Shaping a minibinder for a (2Fe-2S)-binding protein

The target is a (2Fe-2S)-binding protein from Rhizorhabdus dicambivorans, or possibly one domain of it.

Target sequence: MLAADRQSHPMPGEIVPEQKFVPTISFTDVPSGKYVRHVVEGHDLLISRLRDDIYVVENLCSHQRQPLARGRIVGGSIACPVHGGMFDLRTGCAVKFPASRPIRIYASRVVDGIVEVDVGGA

The site spans strands and loops, where the target's hydrophobic Leu50, Val74, Met86, Val95 and Phe97 lie among positively charged Lys34, Arg51, Arg72, Arg90 and Lys96.

Starting binder, 93 residues: SEAERLFFRLDKRVKELAGELSEYVEVAGPINGDPVKVYYNPGGNDDYDDWKEIPLDLEAQRELLEELEKVSSPEELMRVLEEFEREYGRPLQ

Co-folded model of the target and the binder:
């Protein structure tokens, strides 16, 4: 008797065809309250850790298109070093004037101690 | 608007007072109707768990500005923030 294997095809809504998780850095390379800049497949990323959670944003301030990488983390946000606008690292949303537009966030996961980042999504 | 003017006065005053502690305090907002918040780290360190968040409605902002007009040092700034944290603060997520 051949049984149809329902596990061999995804359920509707479980497929995100544009996902592309790529390996980056070790989880332990990012202390809590810190971030590491990482470039992969043309994406310039800030990989941050807040307690045990990883949050990934693009290294580009939406206000004047300057790198965020020299900015400091303030209460779960990053402050742009050029004009002091701030963005929530969890959501990418602007939280301090003169920032107003969000920055790109990237989905991430930790697999076998390695941070993987979805560079296939928007 | 009055909310934007109050934010700018508060942000300016905090920066004037912070001195060498400037990396350990920030006034954030006002964006898309979100409340103004003061973030500060009374430990003066990079430890995420030591950061505190003080959400402030407009009246609390006016009260804070009034108190900060009476002080002149980074240490006094932090003391006032600690008092406001006890009343309005909450842990970071």
């Amino acid at each position: 008797m051949l049984a149809a294997d329902r596990q061999s095809h995804p359920m509707p809504g479980e497929i995100v065809p544009e996902q592309k998780f790529v390996p980056t850095i070790s989880f332990t390379d990012v202390p809590s309250g810190k971030y590491v800049r990482h470039v992969v497949e043309g994406h310039d990323l800030l990989i941050s850790r807040l307690r045990d959670d990883i949050y990934v944003v693009e290294n580009l301030c939406s206000h004047q298109r300057q790198p965020l990488a020299r900015g400091r983390i303030v209460g779960g946000s990053i402050a742009c070093p050029v004009h002091g606008g701030m963005f929530d690292l969890r959501t990418g949303c602007a939280v301090k004037f003169p920032a107003s537009r969000p920055i790109r966030i990237y989905a991430s996961r930790v697999v076998d101690g390695i941070v993987e980042v979805d560079v296939g999504g928007a | 608007s009055e909310a934007e003017r109050l934010f700018f006065r508060l942000d300016k005053r905090v920066k004037e007072l912070a001195g060498e502690l400037s990396e350990y305090v920030e006034v954030a907002g006002p964006i898309n109707g979100d409340p103004v918040k003061v973030y500060y780290n009374p430990g003066g360190n990079d430890d995420y768990d030591d950061w505190k968040e003080i959400p402030l409605d407009l009246e609390a902002q006016r009260e804070l500005l009034e108190e900060l007009e009476k002080v002149s040092s980074p240490e006094e700034l932090m003391r006032v923030l600690e008092e406001f944290e006890r009343e309005y603060g909450r842990p970071l997520q």

All structures and changes in binding here come from computation, not measurement. Each mutant is built on and compared with the baseline, the best design so far. Mutated residues always belong to the binder, and the residues they touch to the target.

What comes of tryptophan in place of Ala28, asparagine in place of Tyr39 and leucine in place of Asp46? Ala28 grazes Met86, Val95 and Lys96, Tyr39 rests against Val74, Gly75 and Met86, and Asp46 forms a salt bridge with Lys34.

Result: Predicted binding is greatly reduced, and no reliable complex emerges. Crowding at 28, the missing ring or the missing charge could each contribute.

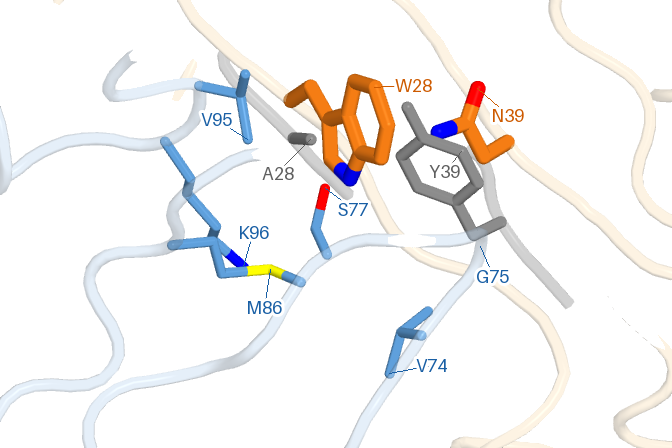
Trp28 and Asn39 near target Val74, Met86 and Val95, with old side chains gray, new ones orange and target residues blue. Dashes in these pictures mark polar contacts in a single prediction; a bond that most other predictions lack is treated as absent in the text.

What about valine in place of Glu26, glutamate in place of Pro35 and phenylalanine in place of Tyr39? Strand residue Glu26 pairs with Arg72 and Lys96 and shares Val74 and Met86 with Tyr39. Pro35 has no lasting contact.

Result: The mutant is expected to enhance affinity greatly and becomes the baseline. Val26 touches Val74, Phe39 meets Val74, Met86 and Val95, and Glu35 stays clear. Despite lost salt bridges and first-helix contacts, shedding polar groups may suit this hydrophobic patch.

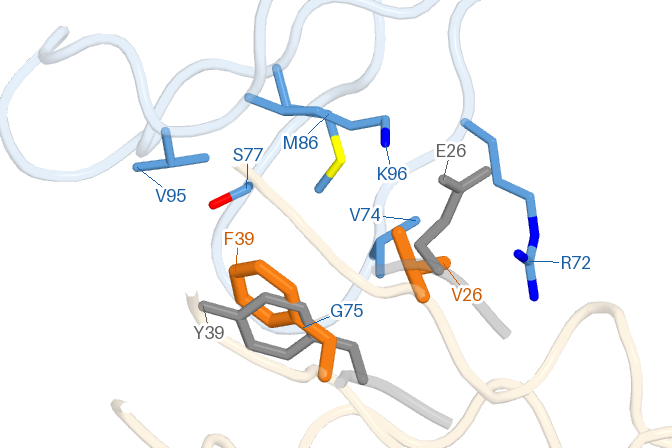
Phe39 and Val26 beside target Val74, Met86 and Val95.

How does the binder fare with leucine in place of Tyr24, isoleucine in place of Val26 and proline in place of Glu53? Tyr24 brushes Arg72, Val26 contacts Val74, and Glu53 skims Gly76 and Arg90.

Result: Predicted binding is sharply reduced. Ile26 adds Met86 while Phe39 loses it, Leu24 still brushes Arg72, and Pro53 makes no stable contact. These shifts explain little, though proline may disturb its strand.

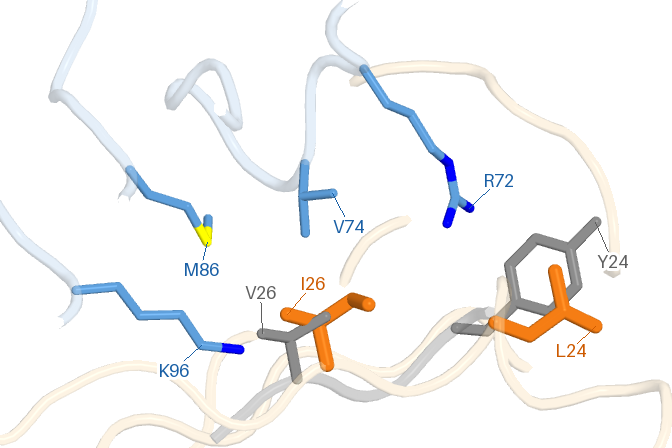
Ile26 and Leu24 near target Arg72, Val74 and Met86.

What follows from aspartate in place of Glu23 and leucine in place of Asp49? Both sit in loops, Glu23 making a backbone hydrogen bond to Arg72 and Asp49 a salt bridge with Arg51.

Result: This pair is expected to reduce affinity substantially. Asp23 keeps the hydrogen bond, and Leu49 lies against Leu50 and Arg51, but binder Tyr48 loses Arg51 and Gly75. Hydrophobic contact may be a poor substitute for the charge pair.

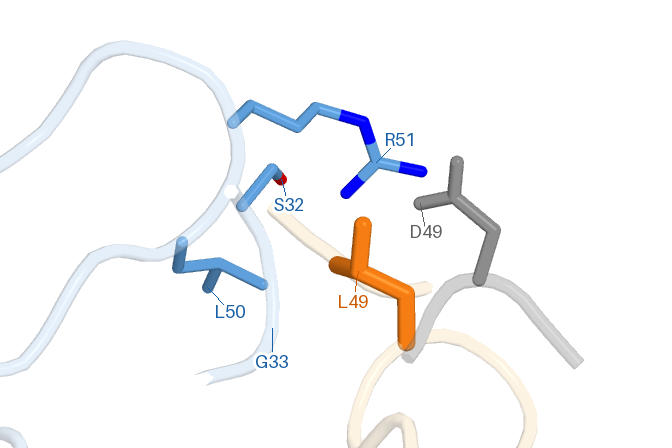
Leu49 beside target Leu50 and Arg51.

What is the effect of tryptophan in place of Ile31 and glutamate in place of Asp46? Ile31 leans on the Ala94 to Lys96 stretch, while Asp46 now only grazes Lys34 and Arg72.

Result: Predicted binding is much reduced, with no dependable placement on the target. Tryptophan may fit this loop poorly, though the longer acid could also matter.

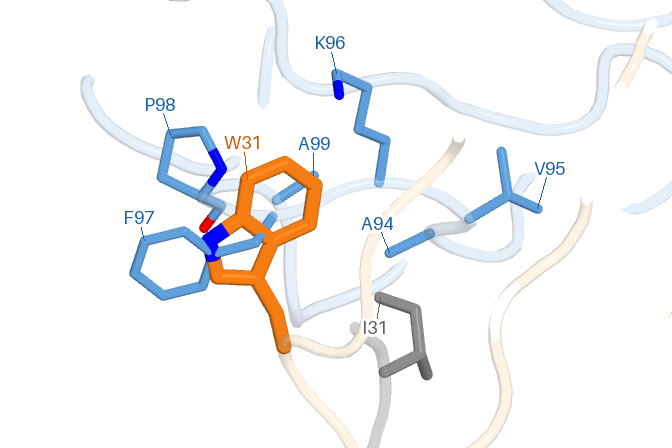
Trp31, overlaid on the baseline pose, near target Ala94, Val95 and Lys96.

What happens with tryptophan in place of both Glu23 and Phe39, and lysine in place of Glu53? Glu23 bonds to Arg72, Phe39 covers Val74, Met86 and Val95, and Glu53 skims Gly76 and Arg90.

Result: Affinity is expected to be heavily reduced. Trp23 touches Arg72 and Val74 without the hydrogen bond, Trp39 trades Val74 for Ser77, and Lys53 has no lasting partner. Losing two acids probably also suits this positive site badly.

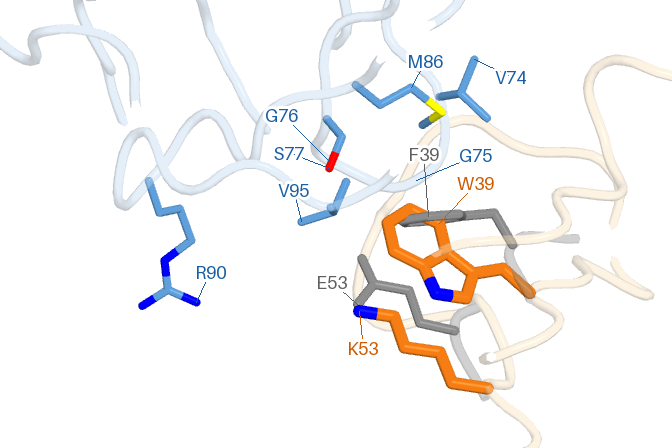
Trp39 and Lys53 with target Val74, Ser77, Met86 and Arg90.

And tyrosine in place of Glu23, with proline in place of Ala28? Glu23 has its backbone bond to Arg72, and Ala28 now rests on Lys96.

Result: No convincing complex forms, and predicted binding is severely reduced. Proline lacks a backbone NH and may distort the strand, while tyrosine removes a charge near Arg72.

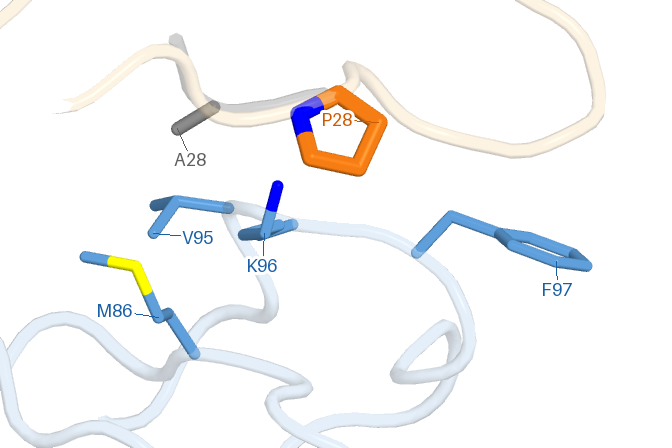
Pro28, overlaid on the baseline pose, near target Val95 and Lys96.

What do leucine in place of Gly29 and leucine in place of Pro74 bring? The loop backbone at Gly29 hydrogen-bonds to those of Val95 and Phe97. Binder Pro74, in a helix, has no stable target contact.

Result: Predicted binding is improved, and both mutations carry forward. Leu29 keeps only the Phe97 bond but also lies against that residue, as binder Phe7 and Phe8 now do, and binder Glu23 gains a salt bridge with Arg72. Covering Phe97 plausibly helps, though Leu74, still off the interface, could act through the fold.

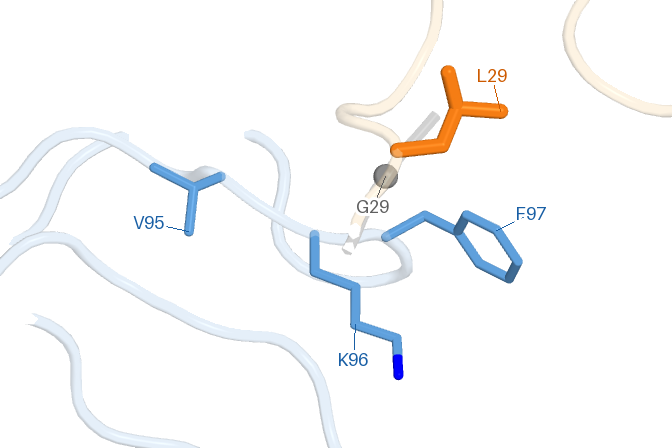
Leu29 beside target Val95, Lys96 and Phe97.

How about isoleucine in place of Tyr48, glutamine in place of Glu53 and leucine in place of Gln93? Tyr48 contacts Leu50, Arg51 and Gly75, Glu53 now pairs with Arg90, and terminal Gln93 brushes Tyr55 and Arg90.

Result: Together they are expected to enhance affinity, giving a new baseline. Ile48 keeps only Leu50 and Gln53 loses the salt bridge, but Leu93 settles against Leu50, Arg51 and Arg90. Binder Leu92 gains Gly75 and a backbone hydrogen bond to Arg90. A better-anchored tail may be the reason.

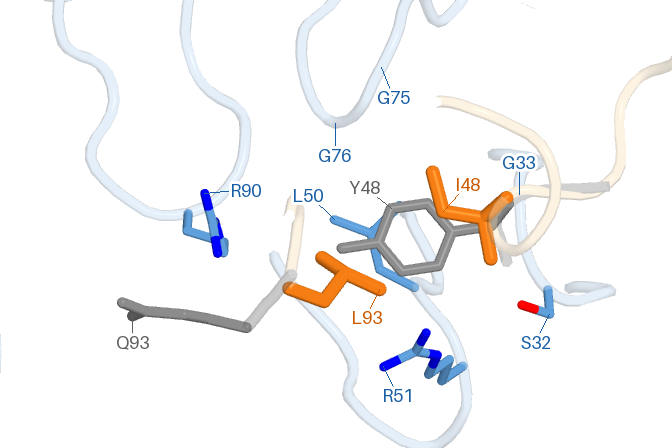
Ile48 and Leu93 around target Leu50, Arg51 and Arg90.

What results from methionine in place of Glu23, glutamine in place of Leu29 and glutamate in place of Pro30? The original residues engage Arg72, Phe97 and Val95, respectively.

Result: Predicted binding is drastically reduced, leaving the pose uncertain. A salt bridge becomes impossible and polar groups replace two hydrophobic contacts, any of which could be costly.

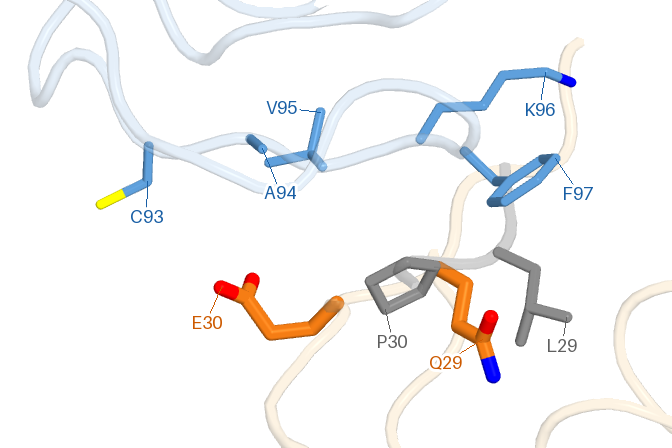
Gln29 and Glu30 near target Val95 and Phe97.

What changes with proline in place of Glu23, leucine in place of Ile31 and isoleucine in place of Phe39? Glu23 pairs with Arg72, Ile31 now touches Ser100, and Phe39 spans Val74, Gly75 and Met86.

Result: The trio is expected to reduce affinity considerably, and no trustworthy pose is found. Isoleucine may not cover the patch as a flat ring does, but the other mutations cloud that reading.

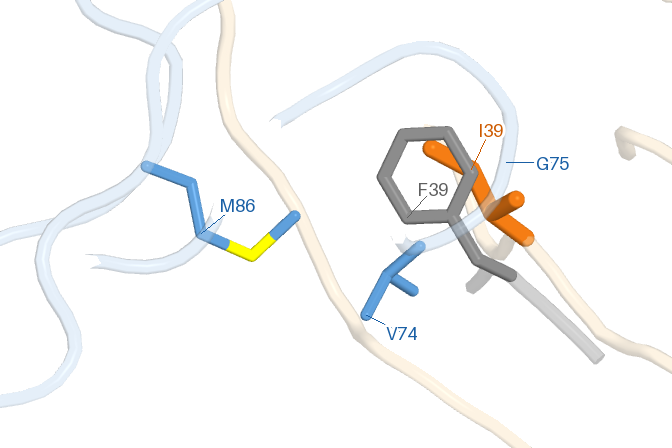
Ile39 near target Val74, Gly75 and Met86.

What of asparagine in place of Ile48, leucine in place of Trp51 and aspartate in place of Leu93? Ile48 meets Leu50, Trp51 lies over Val74 and Gly75, and Leu93 touches Leu50, Arg51 and Arg90.

Result: Predicted binding is far weaker, without a credible complex. All three mutations remove hydrophobic surface, and an acid near the arginines apparently does not compensate.

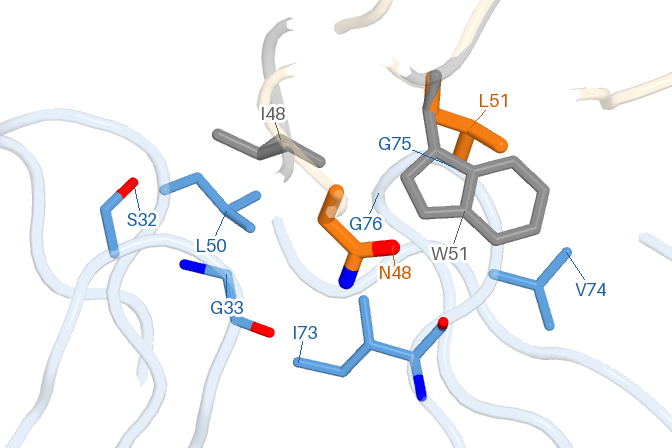
Asn48 and Leu51, overlaid on the baseline pose, near target Leu50, Val74 and Gly75.

How does binding respond to lysine in place of Leu21 and glutamine in place of Leu93? Leu21 has no persistent target contact, while Leu93 sits against Leu50, Arg51 and Arg90.

Result: Affinity is expected to be strongly reduced. Gln93 only skims Arg51, Asp53 and Arg90, and Lys21 stays clear. This suggests leucine matters at the tail, although Lys21 could unsettle the fold.

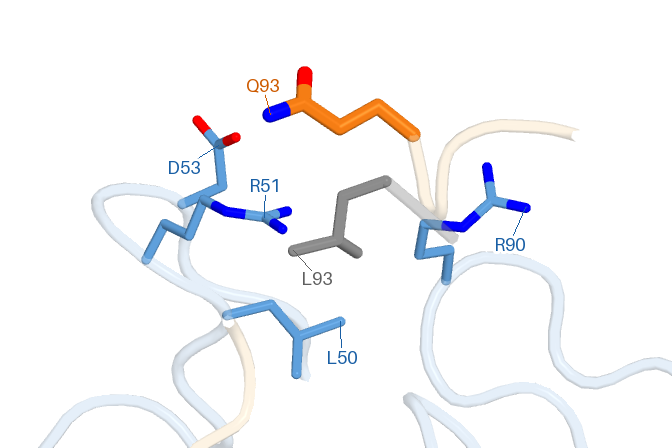
Gln93 near target Leu50, Arg51 and Arg90.

What comes of tyrosine in place of both Ile31 and Ile48, plus leucine in place of Asp46? The isoleucines touch Ser100 and Leu50, respectively, and Asp46 again pairs with Lys34.

Result: Predicted binding is markedly reduced. Tyr31 adds Phe97, but Leu46 merely grazes Arg72 and Tyr48 only brushes Ser32. Losing Lys34 and Leu50 probably outweighs the gain.

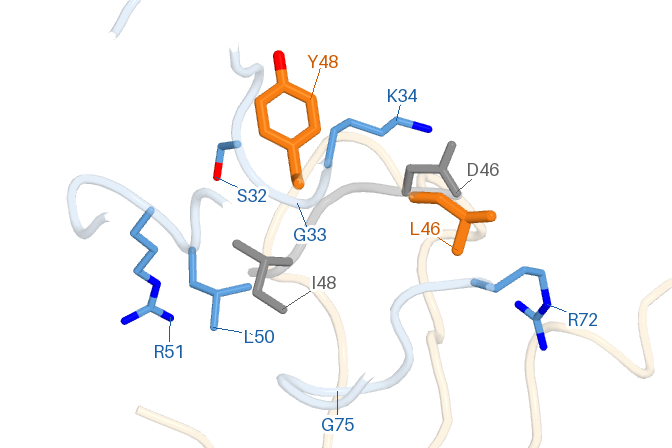
Tyr48 and Leu46 near target Ser32, Lys34 and Leu50.

What about glutamine in place of Glu23 and alanine in place of Val26? Glu23 holds its salt bridge with Arg72, and Val26 now contacts both Val74 and Met86.

Result: These mutations are expected to reduce affinity steeply. Neutral Gln23 hardly reaches Arg72, and Ala26 retains only Met86. The charge, the hydrophobic bulk or both seem to matter.

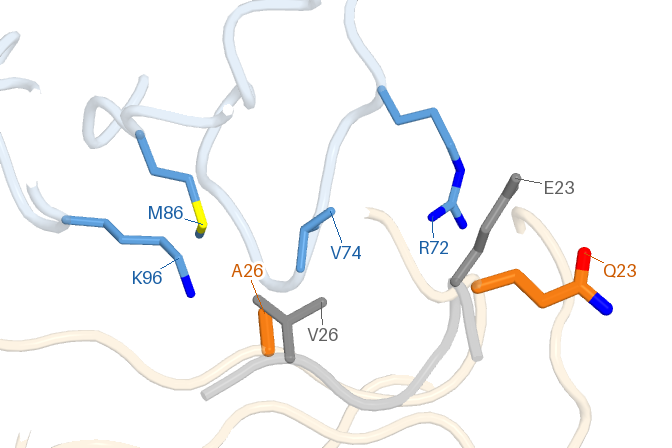
Ala26 and Gln23 near target Arg72, Val74 and Met86.

What happens with glycine in place of Ala28, phenylalanine in place of Leu29 and methionine in place of Leu93? Ala28 touches Lys96, Leu29 engages Phe97, and Leu93 meets Leu50, Arg51 and Arg90.

Result: Predicted binding is greatly reduced, and the binder cannot be reliably placed. Glycine may loosen the strand, or the new hydrophobic side chains may have unsuitable shapes.

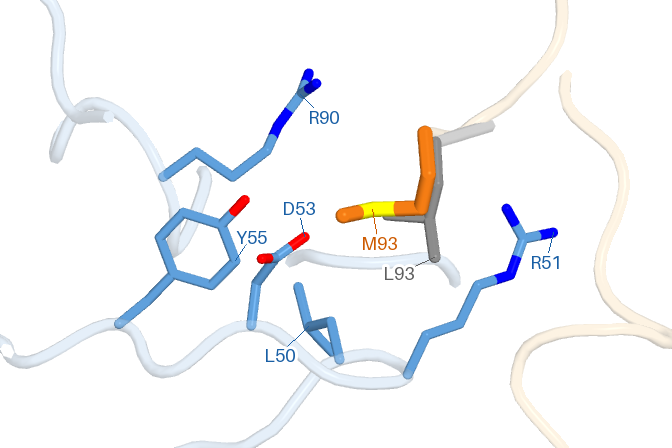
Met93 near target Leu50, Arg51 and Arg90.

And alanine in place of Pro30, with isoleucine in place of Leu92? Pro30 rests on Val95, while Leu92 touches Gly75 and bonds through its backbone to Arg90.

Result: Affinity is expected to be much reduced, with no clear pose. Alanine may relax the loop, and isoleucine's branching near the backbone may hinder the tail's fit.

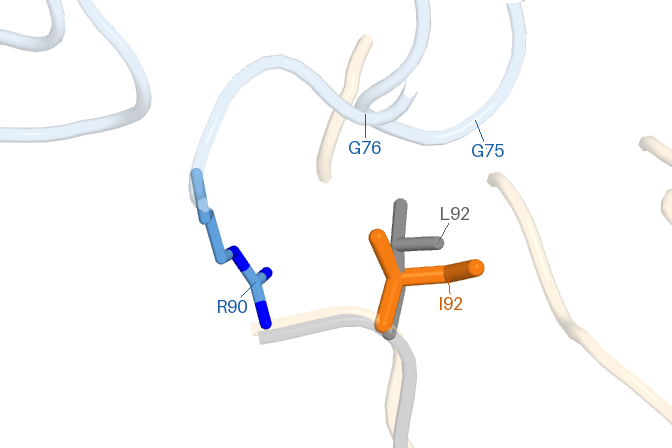
Ile92 near target Gly75 and Arg90.

What follows from lysine in place of Glu23 and phenylalanine in place of Ala28? Glu23 pairs with Arg72, and Ala28 lies against Lys96.

Result: Predicted binding is sharply reduced, and no dependable complex appears. Lysine would likely repel Arg72, and the ring may crowd position 28.

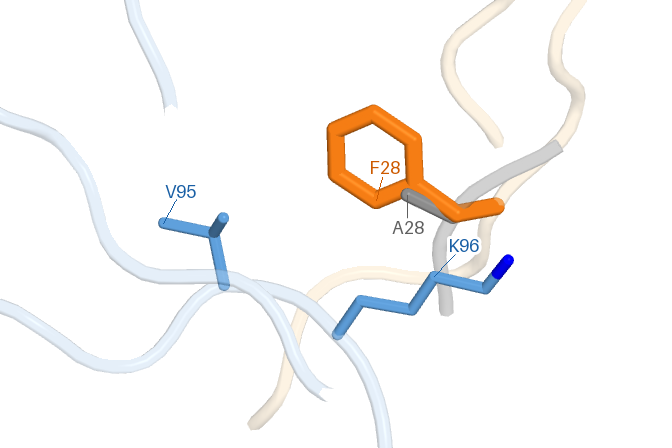
Phe28 near target Val95 and Lys96.

The best design carries Val26, Leu29, Glu35, Phe39, Ile48, Gln53, Leu74 and Leu93. Its modelled interface is confident, and its predicted binding is greatly improved over the start.

Final binder: SEAERLFFRLDKRVKELAGELSEYVVVALPINGDEVKVFYNPGGNDDIDDWKQIPLDLEAQRELLEELEKVSSLEELMRVLEEFEREYGRPLL

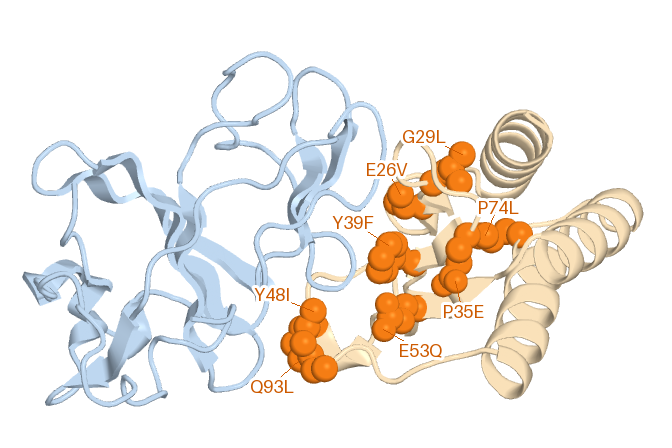
The whole final complex, with the target pale blue, the binder pale orange and changed side chains as orange spheres.

The predictions favor fitted hydrophobic side chains on the binder: Val26 and Phe39 over the target's Val74 and Met86, Trp51 over Val74 and Gly75, Leu29 against Phe97, Pro30 against Val95, and Ile48 and Leu93 around Leu50, with Leu92 bonding to Arg90. They also favor keeping binder acids Glu23, Asp46 and Asp49 opposite the target's Arg72, Lys34 and Arg51.

Mutations always came in groups, so individual preferences remain inferences. On that evidence, the predictions argue against removing those acids, replacing Ala28, putting larger rings at 31 or 39, or making 29, 48 or 93 polar.